The target is large ribosomal subunit protein uL18c: MKLTRKQATQRRHRRVRRKVFGTSERPRLAVFRSHQHIYAQIIDDTQHRTLAASSTLEPSVKNSELSSTSTCAASAIVGQLIAKKALEKGITQVVFDRGGKIYHGRVRTLAEAAREAGLQF

The starting binder is a nanobody, numbered sequentially along its chain: QGQLVESGGGLVQPGGSLRLSCADAGDTLFPYAKAWYRQAPGKERELVARILYIGTAIYADFVKGRFTISRDNAKSTLYLQMNSLKPEDTAMYYCARKRRGGGPFDYWGQGTRVTVSA

Modelled complex:
């Protein structure tokens, strides 16, 4: 089946705007930021299911010696935690989804900490 | 200015144990991994173990369960418990830390010597 010129153009535009997609074998590591917190989830998009989650709201982050949950240091701890939870479930490879945010600051720090803890992406 | 200061090295017989310590006065600003490395005479420096801020430990294959790395974040102190020591464990032992995640271990102590011989 051959695509029309219009159908081919629509496919190109859709591809350019496609979100990061995680599978059961390589789920999506999604990062969300709020004013005071950062959140990470491991998501299987084929089943619309969260396999693991971590955030600065967890007691282990709140009870740490950090002065604030909005810092890069807090983001590093969340990155370590989400990686630990994923690895405990046998998940070693992920696709990183920065949620449209620039790979900098808290997002970069979380990702680097997750890699250091053993996640591949 | 933080400094890494190792202690606890010495002479021990094969099968013996030692506990190394590393004081890190500047630790509270760096929630990243810390590590023990070693360098035997004539060899390159090699990773022994690393430990994340949350306590997850990762060991080199040659450790084979004989060594245990730990950290006390409140005291900014890193430890290496070494059991079942062998002559090939003879080396200068260094503690190291990173200044950021994903980067190299770029901050080092002076080292403490471990000698395992009869």
């Amino acid at each position: 089946m051959k695509l029309t010129r219009k159908q081919a153009t629509q496919r190109r535009h859709r591809r350019v705007r496609r979100k990061v997609f995680g599978t059961s074998e390589r789920p999506r590591l999604a990062v969300f930021r709020s004013h005071q917190h950062i959140y990470a989830q491991i998501i299987d998009d084929t089943q619309h299911r969260t396999l693991a989650a971590s955030s600065t709201l967890e007691p282990s982050v709140k009870n740490s010696e950090l002065s604030s949950t909005s810092t890069c240091a807090a983001s590093a701890i969340v990155g370590q935690l989400i990686a630990k939870k994923a690895l405990e479930k046998g998940i070693t490879q992920v696709v990183f989804d920065r949620g449209g945010k620039i790979y900098h600051g808290r997002v970069r720090t979380l990702a680097e900490a997750a890699r250091e803890a053993g996640l591949q992406f | 200015q933080g400094q890494l200061v190792e202690s606890g090295g010495g002479l021990v017989q094969p099968g013996g144990s030692l506990r190394l310590s590393c004081a890190d006065a500047g630790d509270t600003l760096f929630p990243y991994a810390k590590a023990w490395y070693r360098q035997a005479p004539g060899k390159e420096r090699e990773l022994v173990a690393r430990i994340l801020y949350i306590g997850t430990a990762i060991y080199a294959d040659f450790v084979k369960g004989r060594f245990t790395i730990s950290r006390d974040n409140a005291k900014s102190t890193l430890y290496l418990q070494m059991n079942s020591l062998k002559p090939e464990d003879t080396a200068m032992y260094y503690c190291a830390r990173k200044r950021r995640g994903g980067g190299p271990f770029d901050y080092w102590g002076q080292g403490t010597r471990v000698t395992v011989s009869a």

Every structure and outcome here comes from computational prediction, with no measurement of binding.

## Step 1: Y53->K and I54->V

Both replacements fall in the binder's CDR2. Y53 rests on target I77, I54 lies against target Q80, L81 and K84, and both form backbone hydrogen bonds with Q80. Our calculations indicate that the pair strongly disfavors complex formation, so the starting design remains the parent, the best design so far. The variant has no reliable docked position. Lost nonpolar surface may be responsible, at either site or both.

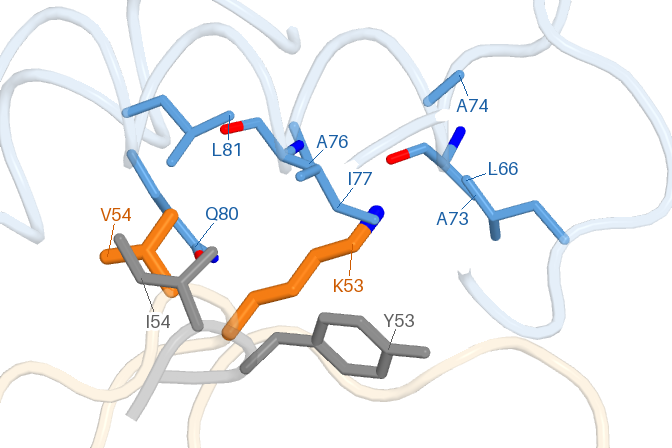
Y53K and I54V laid onto the parent's pose near target I77, Q80 and L81, with old side chains gray, new ones orange and target residues blue. Each close-up shows one of several predicted models, with close polar atoms joined by dashes; some don't hold up in repeat predictions, and the text doesn't count them.

## Step 2: Y32->P

In CDR1, Y32->P replaces a ring that touches target A76 and T109. The variant's affinity is estimated to be far lower than the parent's. No dependable complex emerges, perhaps because proline both removes the aromatic surface and constrains the backbone beside binder P31.

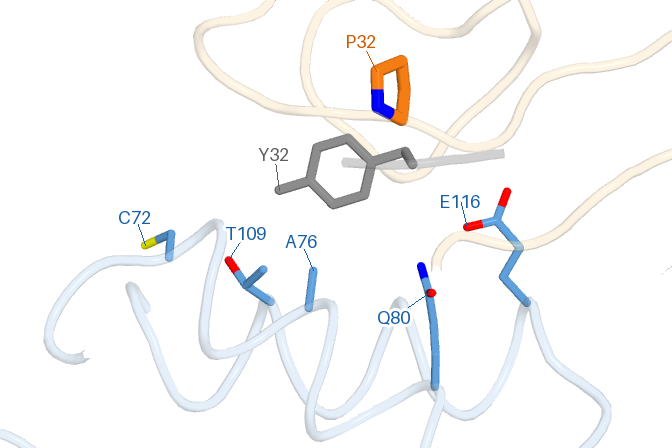
Y32->P laid onto the parent's pose near target A76 and T109.

## Step 3: Y53->E and I54->T

These replacements put an acid in place of the tyrosine on target I77, and threonine in place of the isoleucine against target Q80, L81 and K84. The prediction is a large regression from the parent. The binder cannot be placed with confidence. Polar groups probably cover this largely nonpolar patch poorly, though their separate effects are unknown.

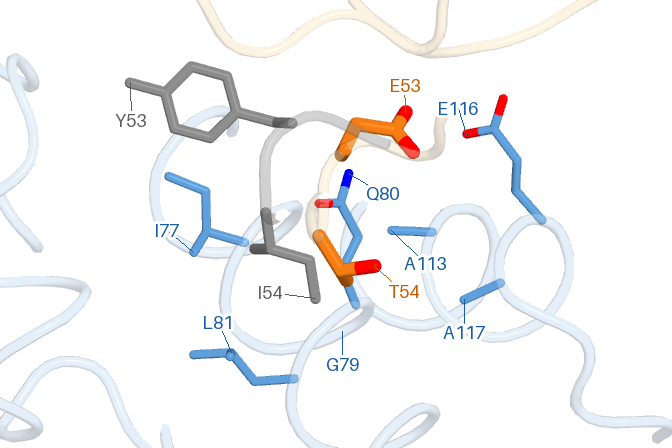
Y53->E and I54->T laid onto the parent's pose near target I77, Q80 and L81.

## Step 4: P31->Y

P31 in CDR1 sits against target A73 and I77 and makes a backbone hydrogen bond with target Q80. In the model, P31->Y looks like a much worse binder than the parent. Its contacts are unresolved, but tyrosine may be too large for this spot, and it lacks proline's backbone restraint.

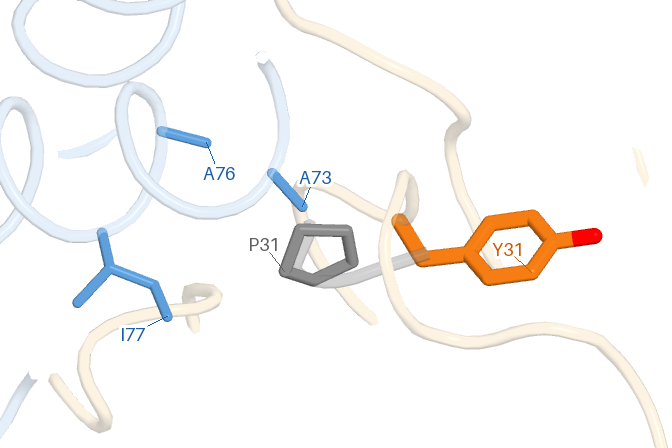
P31->Y laid onto the parent's pose near target A73, A76 and I77.

## Step 5: Y32->F and G55->D

Y32->F removes the hydroxyl from the ring touching target A76 and T109, while G55->D adds an acid at a CDR2 position with no lasting target contact. Calculations indicate that together they strongly disfavor binding. No trustworthy arrangement results. The hydroxyl may matter, or CDR2 may need glycine's flexibility, and this step cannot distinguish the two.

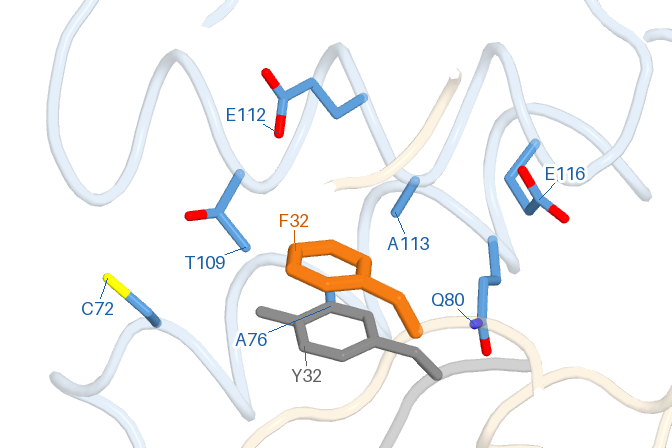
Y32->F near target A76 and T109.

## Step 6: Y32->D

Y32->D exchanges the same ring, on target A76 and T109, for a short acid. Estimated affinity falls far below the parent's. The variant finds no convincing position. Since aspartate and proline each fare badly alone, loss of the tyrosine side chain is a plausible common cause.

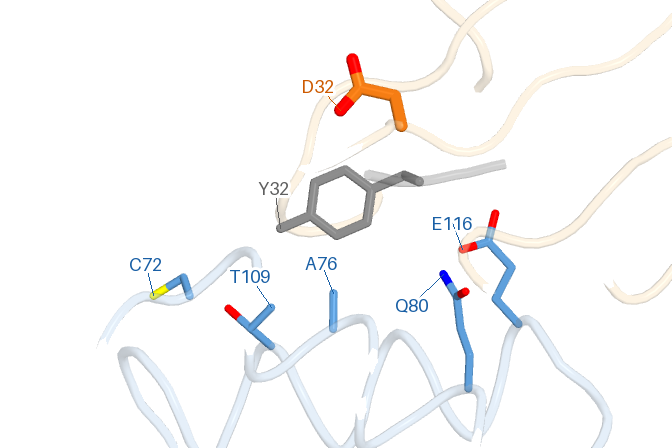
Y32->D laid onto the parent's pose near target A76, T109 and E116.

## Step 7: I54->W

I54->W enlarges the binder side chain that meets target Q80, L81 and K84. The computed result is a steep regression from the parent. Docking becomes uncertain. Tryptophan offers ample nonpolar surface, so the likelier problem is its size or shape.

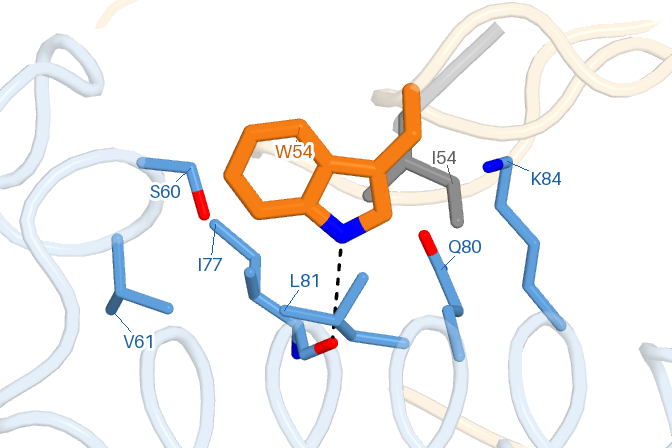
I54->W near target I77, Q80, L81 and K84.

## Step 8: L29->R and G103->R

Arginine replaces L29 in CDR1 and G103 in CDR3, neither of which touches the target consistently. The modelled variant looks like a better binder and becomes the new parent. Binder R29 forms a salt bridge with target E65, while binder R103 finds no regular partner. The gain could reflect that bridge, removal of an exposed leucine, or an indirect effect of R103.

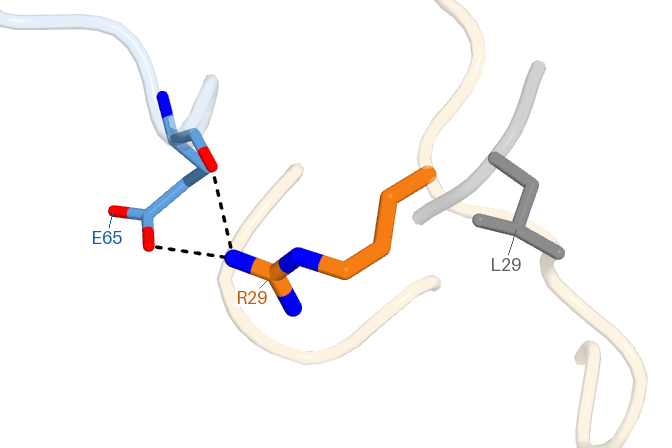
L29->R with target E65.

## Step 9: R29->S

R29->S removes the binder charge that pairs with target E65. Our calculations indicate that it is roughly neutral toward complex formation, and the parent keeps R29. Serine only grazes target L66 and A73, while binder P31 gains contact with target A76. The salt bridge therefore seems dispensable: a visible contact need not contribute much.

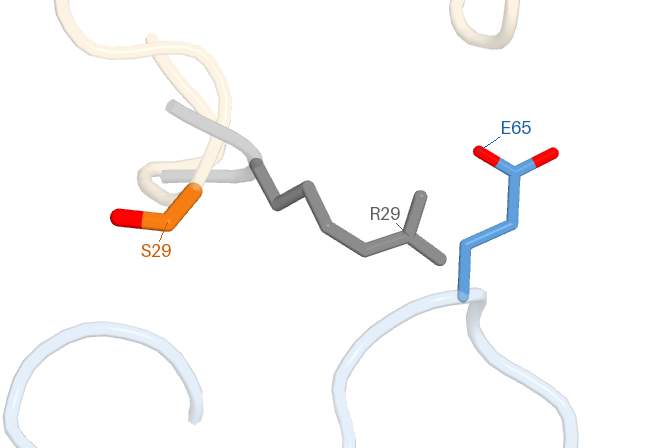
R29->S with target E65.

## Step 10: R29->E and F30->L

R29->E reverses the charge facing target E65, and F30->L replaces a CDR1 ring lying on target A73, A76 and T109. Affinity is estimated to be lower than the parent's. Binder E29 just brushes A73, and L30 meets target C72 and A73.

New contacts from binder P31, A33 and I54, to target A76, E116 and I77 respectively, do not make up the difference. Repulsion from E65, loss of the ring, or both may explain the decline.

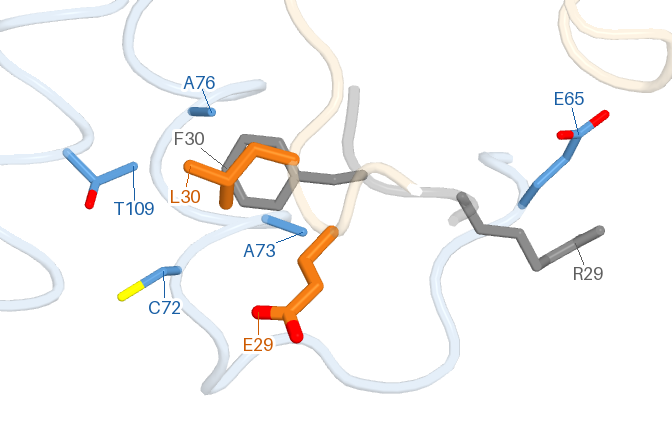
R29->E and F30->L near target E65, C72, A73, A76 and T109.

## Step 11: I54->F

I54->F puts a flat ring where the binder's branched isoleucine meets target Q80, L81 and K84. A large regression from the parent is predicted. No clear binding geometry remains. As with tryptophan, aromatic bulk may push CDR2 too far from the helix to hydrogen-bond with Q80.

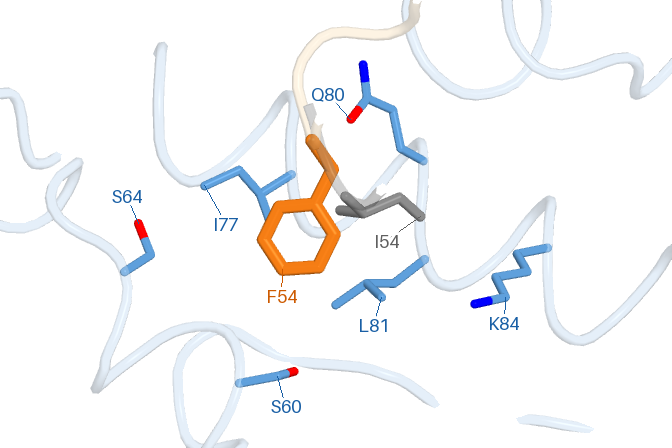
I54->F near target I77, Q80, L81 and K84.

## Step 12: L52->Y

L52 in CDR2 nestles against target Q80 and A117. By prediction, L52->Y looks like a far worse binder than the parent. Its placement is unreliable, possibly because the longer, stiffer tyrosine cannot fit where leucine spans these helical residues.

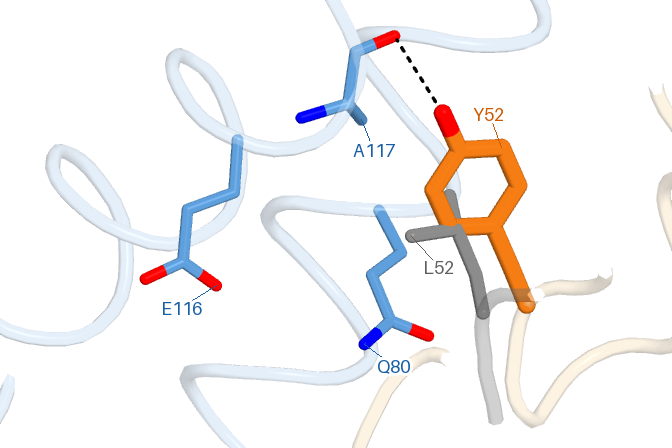
L52->Y near target Q80, E116 and A117.

## Step 13: P31->I

P31->I keeps a nonpolar side chain where the binder touches target A73 and I77 and hydrogen-bonds with target Q80. Calculations indicate that it strongly disfavors complex formation. No contacts can be assigned securely. Taken with the tyrosine variant, this suggests that proline's compact shape or fixed backbone matters more than hydrophobicity alone.

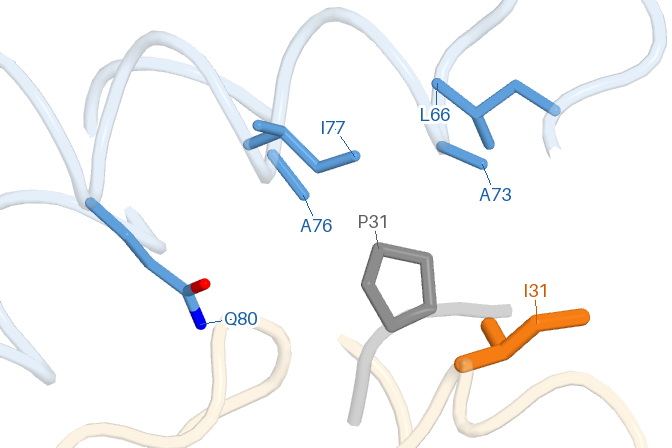
P31->I near target A73, A76, I77 and Q80.

## Step 14: G101->L

G101->L adds a side chain at a CDR3 position with no persistent target contact. Affinity is estimated to be higher than the parent's, and the replacement is carried forward. L101 lies across target T109, E112 and A113, and binder K98 gains packing against target E116. Leucine probably covers previously unused helix surface, where even threonine and glutamate offer nonpolar carbon atoms.

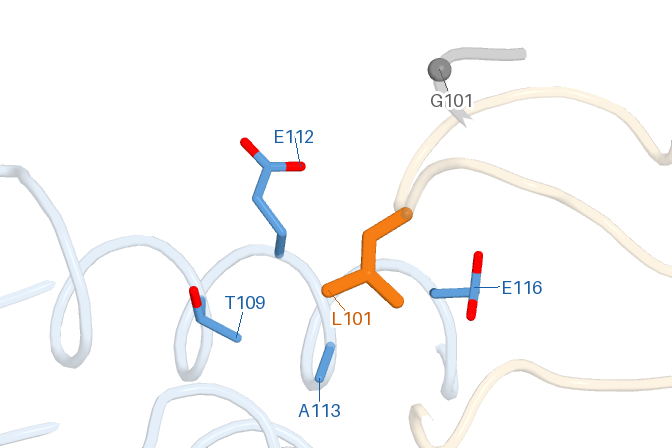
G101->L near target T109, E112, A113 and E116, with the old binder laid onto the new pose.

## Step 15: F30->V and P31->S

In the current parent, F30 covers target C72, A73 and A76, while P31 touches target A73 and I77 and hydrogen-bonds with Q80. Replacing them with valine and serine gives a predicted regression. V30 reaches target L66 and A73, but S31 holds no consistent contact.

Binder Y32 now engages target A76 and Q80, and binder L101 takes over from K98 in packing against target E116. The interface seems to rearrange around a poorer CDR1 fit, though neither replacement can be blamed alone.

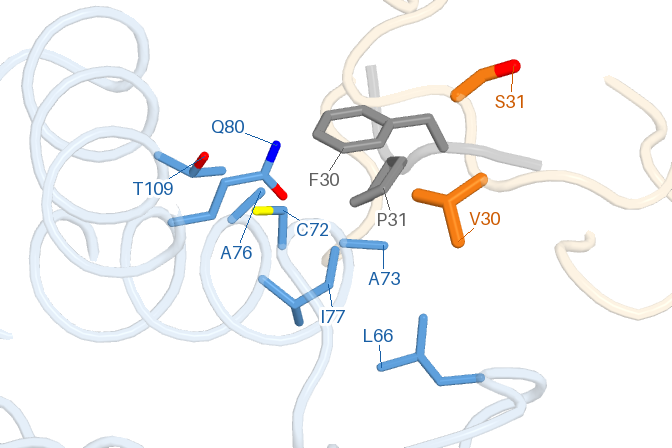
F30->V and P31->S near target L66, C72, A73, A76, I77 and Q80.

## Step 16: I54->Q

I54->Q puts a flexible polar side chain where the binder contacts target Q80, L81 and K84. The modelled variant looks like a much worse binder than the parent. Q54 touches only target I77, and the backbone hydrogen bonds from binder positions 53 and 54 to Q80 both disappear. Isoleucine's fit likely holds the loop in position for those bonds.

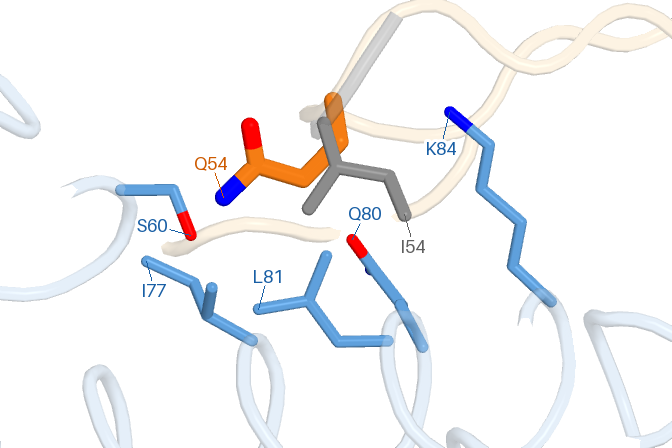
I54->Q near target I77, Q80, L81 and K84.

## Step 17: I58->T

I58->T makes a CDR2 residue with no sustained target contact smaller and more polar. The prediction is an improvement on the parent, and the replacement is kept. T58 also stays off the target, so the contacts do not explain the gain.

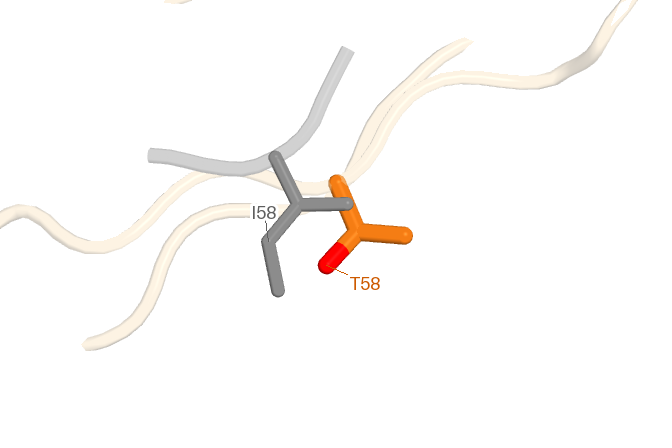
I58->T, with no target residue close enough to be drawn.

## What the target wants

The best design carries L29->R, I58->T, G101->L and G103->R. It has a confidently modelled interface and is predicted to bind far better than the starting nanobody.

Its sequence is: QGQLVESGGGLVQPGGSLRLSCADAGDTRFPYAKAWYRQAPGKERELVARILYIGTATYADFVKGRFTISRDNAKSTLYLQMNSLKPEDTAMYYCARKRRLGRPFDYWGQGTRVTVSA

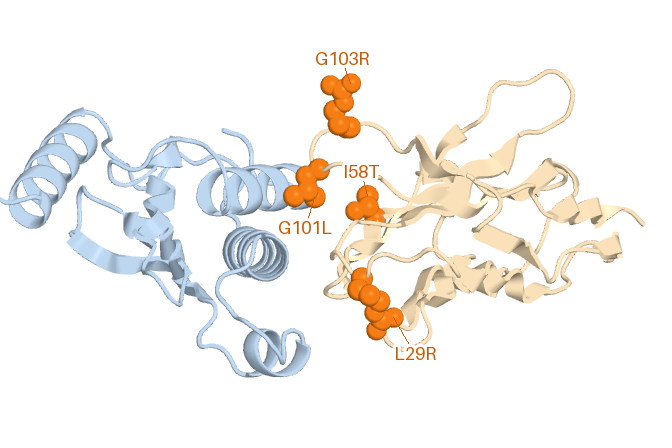
The final complex, with the target pale blue, the binder pale orange and side chains that differ from the start as orange spheres.

The predictions favor closely fitting nonpolar side chains along the target's helical surface from C72 to K84. In CDR1, that means the ring of F30 over target C72, A73 and A76, followed by a compact proline at 31. In CDR2, it means leucine at 52, tyrosine at 53 and isoleucine at 54. Target Q80 is central, forming backbone hydrogen bonds with binder P31, Y53 and I54. The case for F30 and Y53 is less direct, since neither is replaced alone.

In CDR3, the favored design places L101 on target E112 and A113, while target E116 takes a salt bridge from binder K98 and a backbone hydrogen bond from G102. Away from these contacts, the predictions prefer threonine to isoleucine at binder position 58 and accept arginine or serine at 29.

They argue against aromatic bulk at binder positions 31, 52 and 54, a polar side chain at 54, and giving up P31. They also favor keeping Y32, even though it is not among the final design's steady contacts.